# Reading a nanobody interface on a death-on-curing family toxin

Target, a type II toxin-antitoxin system death-on-curing family toxin from Planctomycetota (possibly one domain of it): MGIELVLWIHAESIARFGGSEGVRDAGLLASALERPKHRWALAPEPPSIGRLAAAYAFGIARNHPFTDGNKRTAFVVCFAFLARNGWRVEAEPEELYDVFLGLAEGRVDEESLERWLASRLRPHASP

Starting nanobody: QVQLVESGGGLVQPGGSLRLSCAASGFISNILTMAWFRQAPGKEREGVSWLLWPMGDTTYVDSVKDRFTISRHNANNTVYLQMNMLKPEDTAIYYCAAEDLRYLGLPGNEFDYWGQGTQVTVSS

Backbone model:
């Protein structure tokens, strides 16, 4: 996912749902978006789609690159990445909310998010 | 494809209430935002309320704040707009709209899927 799309997702999230605009730290944003590339480059085999999605979400949530809306942006970027690659997440709304709250609060790490996604990822072709 | 079907419109007196429904069907797994828009005669279509699925964040245009409530019932994939304390200026065609995660980044306020609209008329 390119930085332009991530910036658009953040700006729309702020415009619709509130918070202060802007990138707090452009270096931390760039670092967050490099995290999936490092997972790909360092793996002896191609990483799962869930590992890459977890890297996006954790990088944004941990690095906190925006003034506001880091939780919402991490969630949307993660799920947009999965959707654009042909995957959906099958989970109850309460589970989805709780896992992303846990990510933001530091209760859920990248590996835990990856495992949680892996058990719930489904291809788009399902009804 | 995704189909959105609105219902619940009608004629109501000022101060009254209506509940609009939007039933979503088809490939709905990638729906991010569901929203209500309205278009009054001679005016441009305007956003009324938005719901960010599944985070649950909601927002409203100022003119309906504290009178309208957007909600979603997960079991039947239906989004509701509860409209209370209706005023004549709320008269409009109300549209349900949805945004797909796969197509994010389009310019403006364009949503990917739209219902046919349901008429709400607030008159004595």
């Amino acid at each position: 996912m390119g930085i332009e799309l991530v910036l658009w997702i953040h700006a729309e999230s702020i415009a619709r749902f509130g918070g202060s605009e802007g990138v707090r730290d452009a270096g931390l944003l760039a670092s967050a978006l490099e995290r999936p590339k490092h997972r790909w480059a360092l793996a002896p085999e191609p990483p799962s789609i869930g590992r890459l999605a977890a890297a996006y979400a954790f990088g944004i949530a941990r690095n906190h690159p925006f003034t506001d809306g880091n939780k919402r942006t991490a969630f949307v970027v993660c799920f947009a990445f999965l959707a654009r690659n042909g995957w959906r997440v099958e989970a109850e709304p309460e589970e989805l909310y709780d896992v992303f709250l846990g990510l933001a609060e530091g209760r859920v790490d990248e590996e835990s998010l990856e495992r949680w996604l892996a058990s719930r990822l489904r291809p788009h072709a399902s009804p | 494809q995704v189909q959105l079907v609105e219902s619940g419109g009608g004629l109501v007196q000022p101060g009254g209430s209506l509940r609009l429904s939007c039933a979503a069907s088809g490939f709905i797994s990638n729906i991010l935002t569901m929203a209500w828009f309205r278009q009054a005669p001679g005016k441009e279509r305007e956003g009324v309320s938005w719901l960010l699925w599944p985070m649950g964040d909601t927002t409203y245009v100022d003119s309906v704040k504290d009178r309208f409530t957007i909600s979603r019932h997960n079991a039947n994939n239906t989004v509701y707009l509860q409209m209370n304390m209706l005023k004549p200026e709320d008269t409009a065609i109300y549209y349900c709209a949805a945004e797909d995660l796969r197509y994010l980044g389009l310019p403006g306020n364009e949503f990917d899927y739209w219902g046919q609209g349901t008429q709400v008329t607030v008159s004595s």

The site is a largely helical surface with a neighboring strand and loops. At the start, the nanobody's CDR1 reaches target Val76, Arg88 and His124, CDR2 meets Phe17, Arg72 and Phe75, and CDR3 lies against Trp8, Arg16, Phe79 and Ala83. Numbering runs sequentially along each chain, without an antibody scheme.

Every structure and ranking here comes from computation, not from experiment. Each mutant is built on the best design so far, the current lead, and compared with it.

## L52S + E99Q

Q: How does the starting design respond to L52S in CDR2 and E99Q in CDR3?

A: The mutant ranks higher and becomes the current lead. The smaller Ser52 still packs against target Phe17. Position 99 trades a salt bridge with target Arg16 for a hydrogen bond to target Glu12, and binder Phe111 leaves Arg16. Removing a negative charge near Glu12 may help, but the two substitutions cannot be separated.

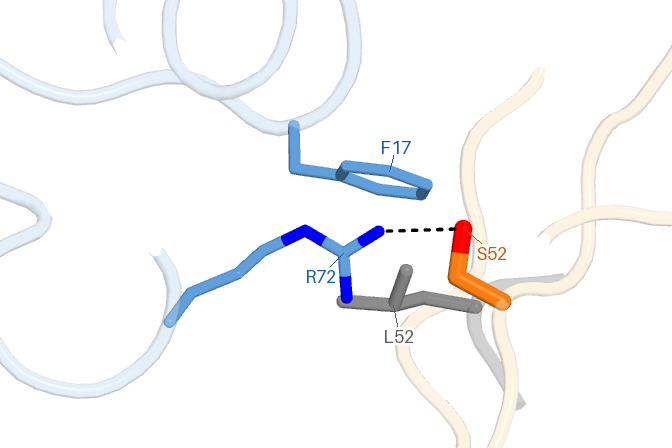
L52S beside target Phe17 and Arg72, with the old side chain gray, the new one orange and target residues blue. Each close-up shows one of several predicted models, with close polar atoms joined by dashes; the text counts only contacts that most of the models share.

## L32I + M55F + R102F

Q: What comes of L32I, M55F and R102F, one in each CDR?

A: This mutant ranks lower and is set aside. Phe55 keeps methionine's contacts with target Tyr97 and Phe100 and adds Lys71, Arg72 and Phe75. However, Ile32 only grazes target Val76, where leucine packed, and Phe102 loses arginine's contact with target His124. These losses may outweigh the broader packing.

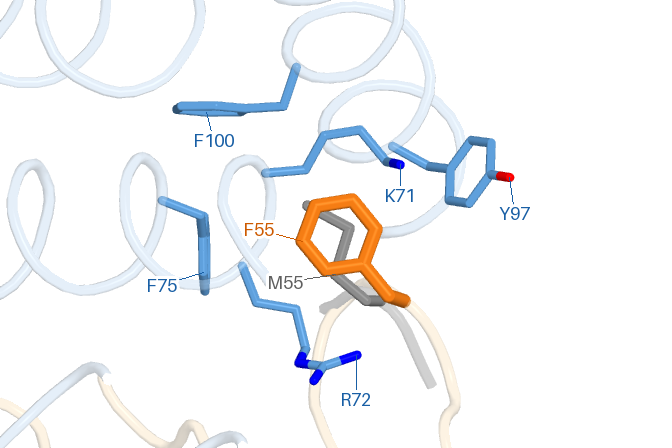
M55F among target Lys71, Arg72, Phe75, Tyr97 and Phe100.

## W53N + R102D

Q: How does the current lead take W53N in CDR2 with R102D in CDR3?

A: It ranks far lower, so the pair is dropped. Trp53 packed on target Pro93, whereas Asn53 merely brushes target Arg72 and Phe75. Asp102 leaves target Ala83, meets Pro127 and hydrogen-bonds to His124, while binder Asn30 loses its own bond to that histidine. Giving up a large aromatic surface is a plausible cost.

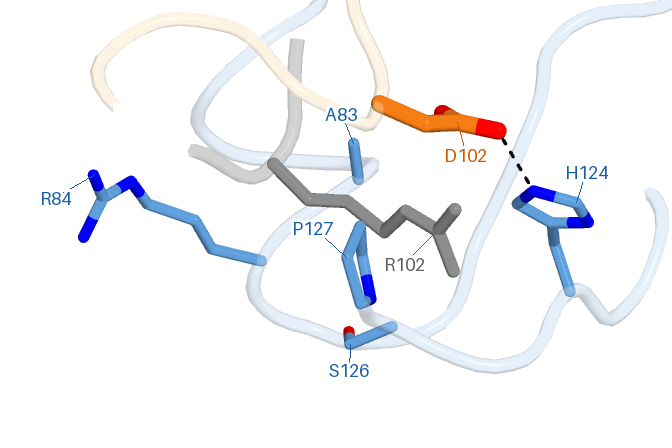
R102D near target Ala83, His124 and Pro127.

## F27H + W50Q

Q: What if F27H and W50Q put more polar side chains into CDR1 and CDR2?

A: The ranking falls far below the current lead's. Position 27 moves from target His124 to Pro127. Gln50 keeps tryptophan's contact with target Arg16 and adds hydrogen bonds to it, while binder Thr59 stops packing there. The new bonds apparently do not make up for lost hydrophobic surface.

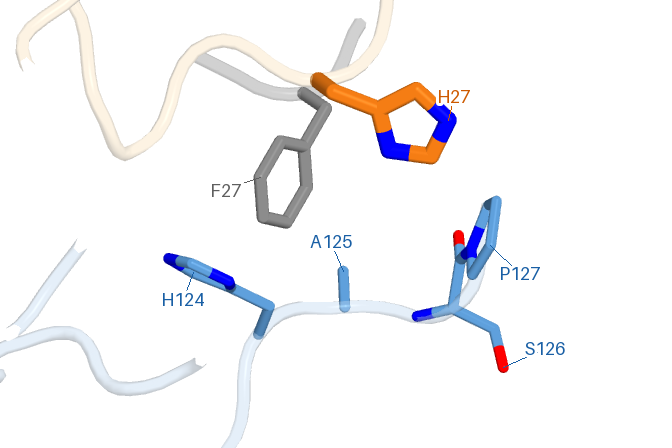
F27H beside target His124 and Pro127.

## S52L + D57Y

Q: Where do S52L and D57Y, both in CDR2, leave the design?

A: Lower than the current lead, which stays. Leu52 and Tyr57 both pack against target Phe17 and Arg72, but Asp57's salt bridge to Arg72 is gone. Extra bulk may suit the surroundings of this arginine less well than a small acid does.

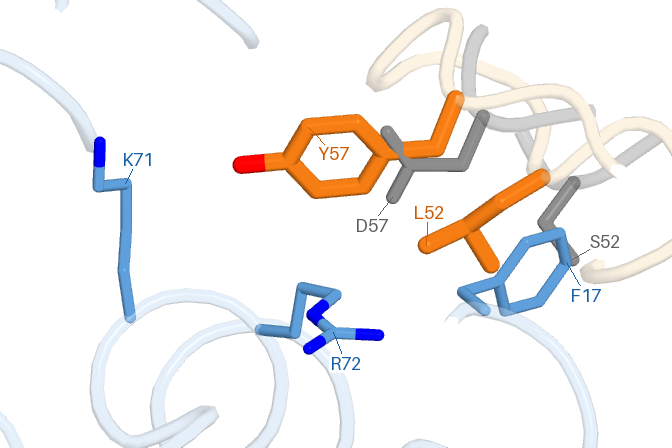
D57Y and S52L with target Phe17, Lys71 and Arg72.

## L32A + D57R

Q: How does L32A in CDR1 fare alongside D57R in CDR2?

A: The mutant ranks far lower, and no reliable binding pose emerges. In the current lead, Leu32 rests on target Val76 and Asp57 pairs with target Arg72. Alanine would shrink the first contact and arginine would set like charges together at the second, so either could be responsible.

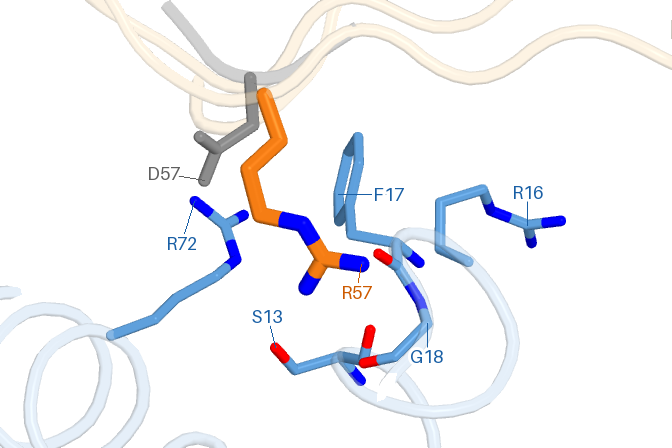
D57R, laid onto the earlier design's pose, near target Arg16, Phe17 and Arg72.

## M55S + Y103P

Q: What follows from M55S in CDR2 and Y103P in CDR3?

A: A far lower rank, with the nanobody's placement left uncertain. Serine is probably too short and polar to replace Met55 against target Tyr97 and Phe100. Tyr103 has no consistent target contact in the current lead, but proline could still distort its loop.

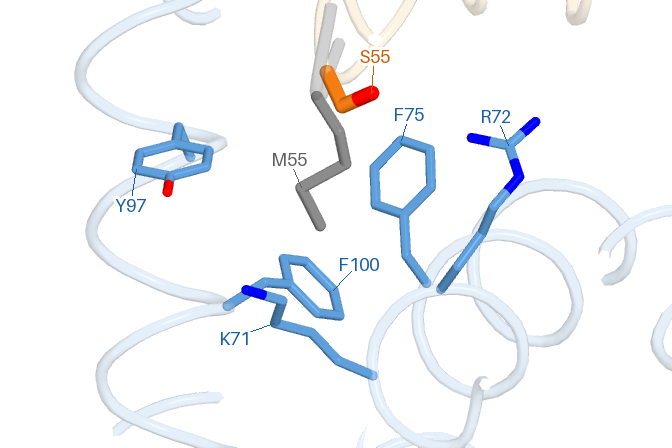
M55S, laid onto the earlier design's pose, near target Phe75, Tyr97 and Phe100.

## W53N + M55F + R102D

Q: What happens when W53N, M55F and R102D are combined?

A: The mutant ranks higher, and all three carry forward into the current lead. Phe55 spreads beyond target Tyr97 and Phe100 to Lys71, Arg72 and Leu101. Asp102 forms a salt bridge with target Arg88 and a hydrogen bond with His124, while Asn53 only skims target Phe75.

W53N + R102D ranked far lower on the same parent, so M55F makes the difference here, probably by filling an aromatic patch more fully. Its earlier showing with L32I + R102F indicates that its companions matter too.

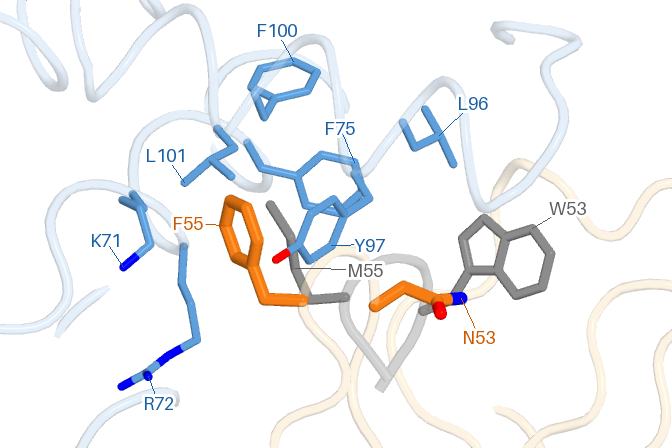
M55F and W53N near target Lys71, Arg72, Phe75, Tyr97, Phe100 and Leu101.

## D57F + G105L

Q: What is the effect of D57F in CDR2 with G105L in CDR3?

A: This pair ranks far lower and is not kept. Phe57 touches target Phe17 and Arg72 but cannot form aspartate's salt bridge. Leu105 packs on target Leu5 and Arg84, where glycine made little contact, yet binder Leu104 loses target Ile9 and its backbone hydrogen bond to Arg84. The loop may need glycine's flexibility.

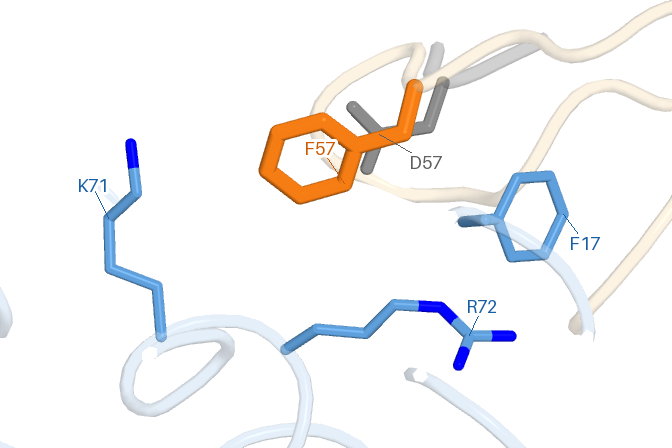
D57F beside target Phe17, Lys71 and Arg72.

## N30V + L51E

Q: How do N30V in CDR1 and L51E in CDR2 compare with the current lead?

A: They rank far lower and yield no dependable pose. Asn30 had packed on target Arg88, while Leu51 hardly reached target Phe17. Position 51 usually faces a nanobody's core, so a charge there might disturb the fold, though the contacts do not settle the cause.

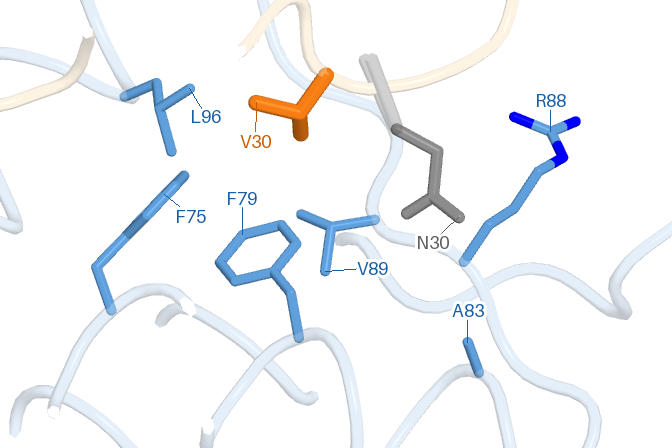
N30V near target Phe79, Arg88 and Val89.

## F27Y + F55M + L104Y

Q: What do F27Y, F55M and L104Y do across the three CDRs?

A: They rank far lower, and the current lead stands. The nanobody shifts, and Tyr27 gives up phenylalanine's packing along target Arg88, Val89 and Glu90. Met55 loses target Arg72 and Phe100, while Tyr104 loses leucine's contacts with target Trp8 and Ile9. With every loop affected, no single substitution can be blamed.

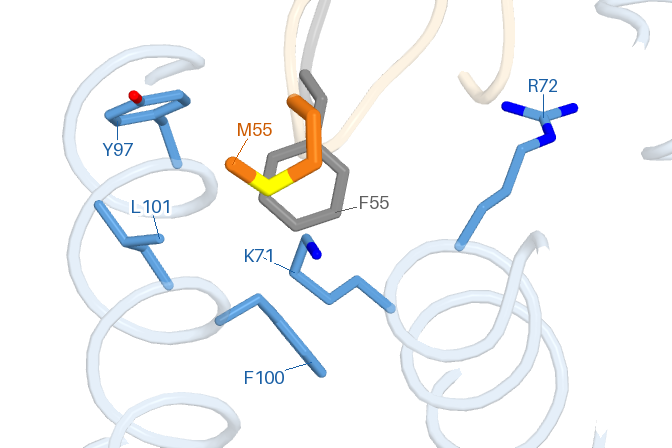
F55M among target Lys71, Arg72, Tyr97, Phe100 and Leu101.

## L101V + L106F

Q: How does the design respond to L101V and L106F, both in CDR3?

A: It ranks higher, making this mutant the current lead. Val101 keeps target Phe79 and exchanges Phe75 for Ala80, and position 106 moves from target Pro127 to Arg84. Binder Asn30 now packs on Phe79 and hydrogen-bonds to target Val89's backbone, while binder Leu32's backbone bonds to target Arg72.

The shorter valine may let CDR1 settle closer, though L106F could contribute. Binder Asp57 loses its salt bridge to Arg72, so that pairing appears dispensable here.

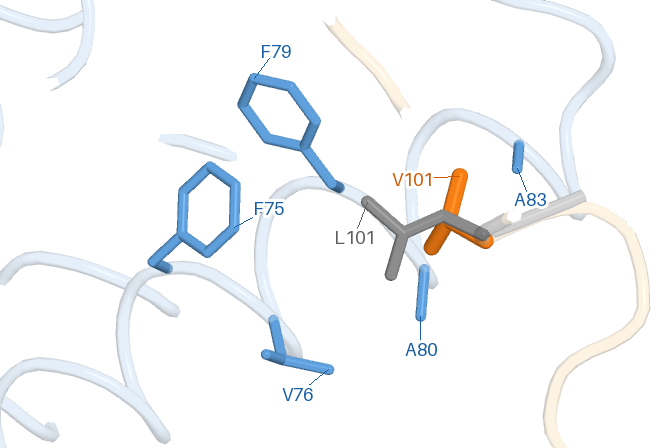
L101V against target Phe75, Phe79 and Ala80.

## N30F + P54V + D102L

Q: What results from the hydrophobic substitutions N30F, P54V and D102L?

A: The mutant ranks lower and is discarded. In a shifted pose, Phe30 packs on target Phe75, Phe79 and Leu96 without asparagine's bond to Val89. Val54 keeps proline's contacts. Leu102 meets target Ala83 and Arg84 but forfeits the Arg88 salt bridge and His124 hydrogen bond. The new packing seems a poor exchange for these polar links.

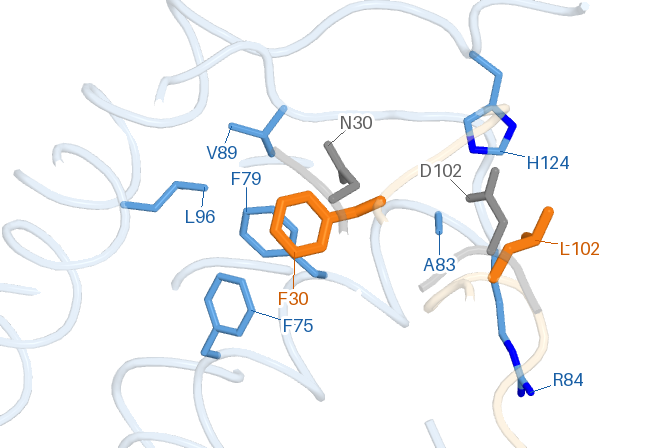
D102L and N30F near target Phe75, Phe79, Ala83, Arg84, Leu96 and His124.

## F27D + P54K

Q: What if F27D and P54K bring charges into CDR1 and CDR2?

A: The design ranks far lower, with no trustworthy pose. In the current lead, Phe27 lies on target Arg88 and Glu90, and Pro54 sits against target Phe75, Leu96 and Tyr97. Lysine probably fits that hydrophobic cluster poorly, and aspartate might repel Glu90.

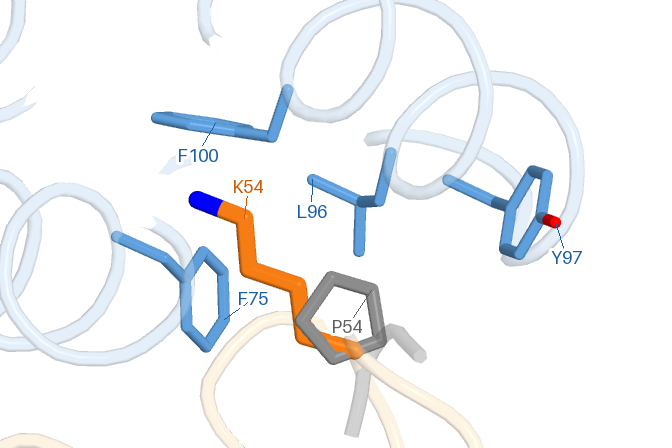
P54K, laid onto the earlier design's pose, near target Phe75, Leu96 and Tyr97.

## S29L + P54I + D100R

Q: Where does the combination of S29L, P54I and D100R land?

A: Far lower than the current lead. Leu29 packs on target Ala91 and Leu96, but both position 29 and binder Asn30 lose their hydrogen bonds to target Val89's backbone. Ile54 keeps proline's partners and adds target Pro93. Arg100 finds no lasting partner, whereas Asp100 paired with target Arg88. The lost polar contacts likely matter.

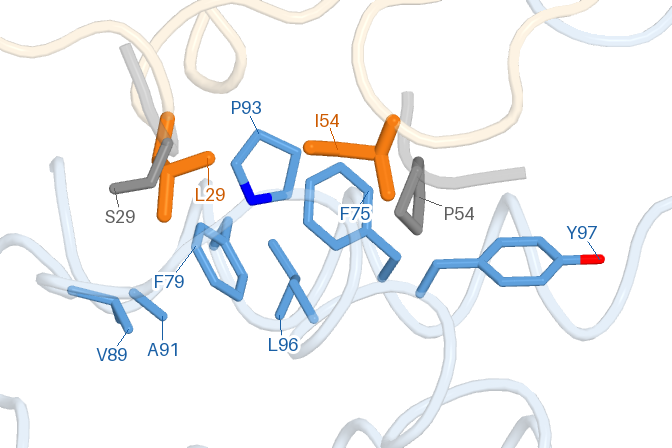
S29L and P54I near target Phe75, Val89, Ala91, Pro93, Leu96 and Tyr97.

## N53Y + V101L

Q: How do the larger side chains of N53Y and V101L perform?

A: They rank lower and are not adopted. Tyr53 reaches target Pro93 but loses this position's backbone hydrogen bond to Arg72. Leu101 returns to target Phe75, and the contacts that binder Asn30 and Leu32 gained with L101V + L106F disappear. That fits the idea that valine leaves room for CDR1, although Tyr53 may share responsibility.

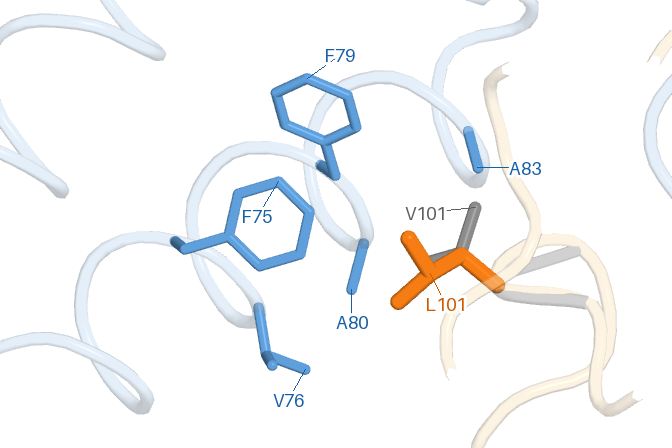
V101L against target Phe75, Val76, Phe79 and Ala80.

## F27S + S29D + Y103H

Q: What comes of F27S and S29D in CDR1 with Y103H in CDR3?

A: The mutant ranks lower, leaving the current lead in place. Ser27 lets go of target Arg88 and Glu90, and His103 of target Pro127. Asp29 gains a salt bridge with Arg88 but sits near the like-charged Glu90, and neither it nor binder Asn30 retains a hydrogen bond to target Val89. The new bridge apparently cannot offset these changes.

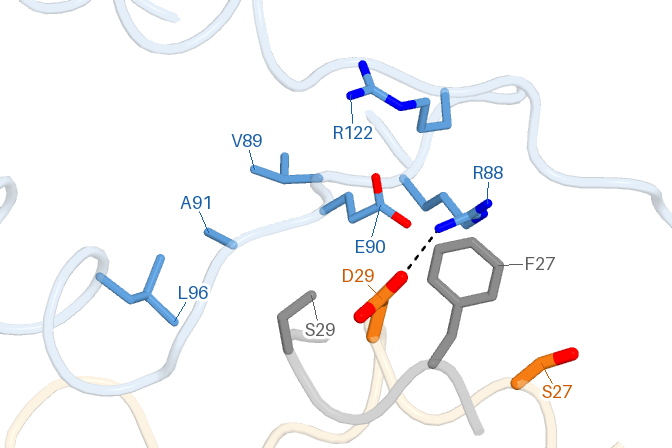
S29D and F27S near target Arg88, Val89 and Glu90.

## The resulting design

The best design carries L52S + W53N + M55F + E99Q + L101V + R102D + L106F. It ranks far higher than the start and has a confidently predicted interface, though real binding remains untested.

Final nanobody: QVQLVESGGGLVQPGGSLRLSCAASGFISNILTMAWFRQAPGKEREGVSWLSNPFGDTTYVDSVKDRFTISRHNANNTVYLQMNMLKPEDTAIYYCAAQDVDYLGFPGNEFDYWGQGTQVTVSS

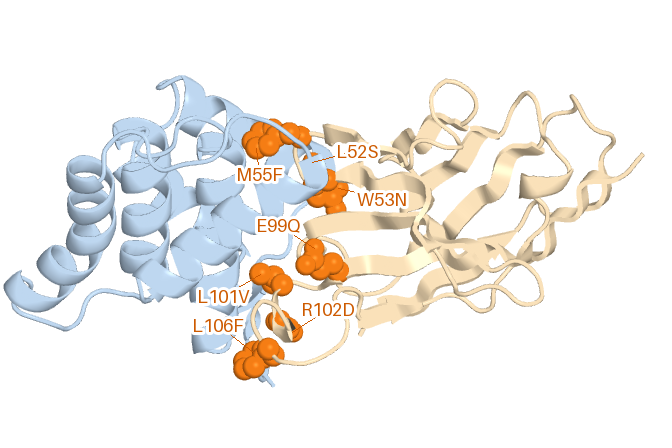
The whole final complex, with the target pale blue, the binder pale orange and side chains that differ from the start as orange spheres.

## What this target wants from a binder

The predictions favor an aromatic ring at binder position 55, against target Tyr97, Phe100 and Leu101. This is the only substitution whose benefit is isolated, and it depends on its companions. Other preferences are inferred from combined changes.

Hydrophobic packing also comes from binder Pro54 and Leu32 around target Phe75, a compact Val101 on target Phe79 and Ala80, Leu104 on target Trp8 and Ile9, and Trp50 on target Arg16 and Phe17. Near target Arg88, the models favor acids at binder positions 100 and 102 and phenylalanine at 27. Small polar side chains at binder positions 29 and 30 hydrogen-bond to target Val89's backbone.

The rankings argue against a charge at binder position 51 or 54, a small polar residue at 55, an aromatic or basic replacement for Asp57, and bulk at 105. They also caution against trading the polar links around target Arg88 and Val89 for extra hydrophobic contact.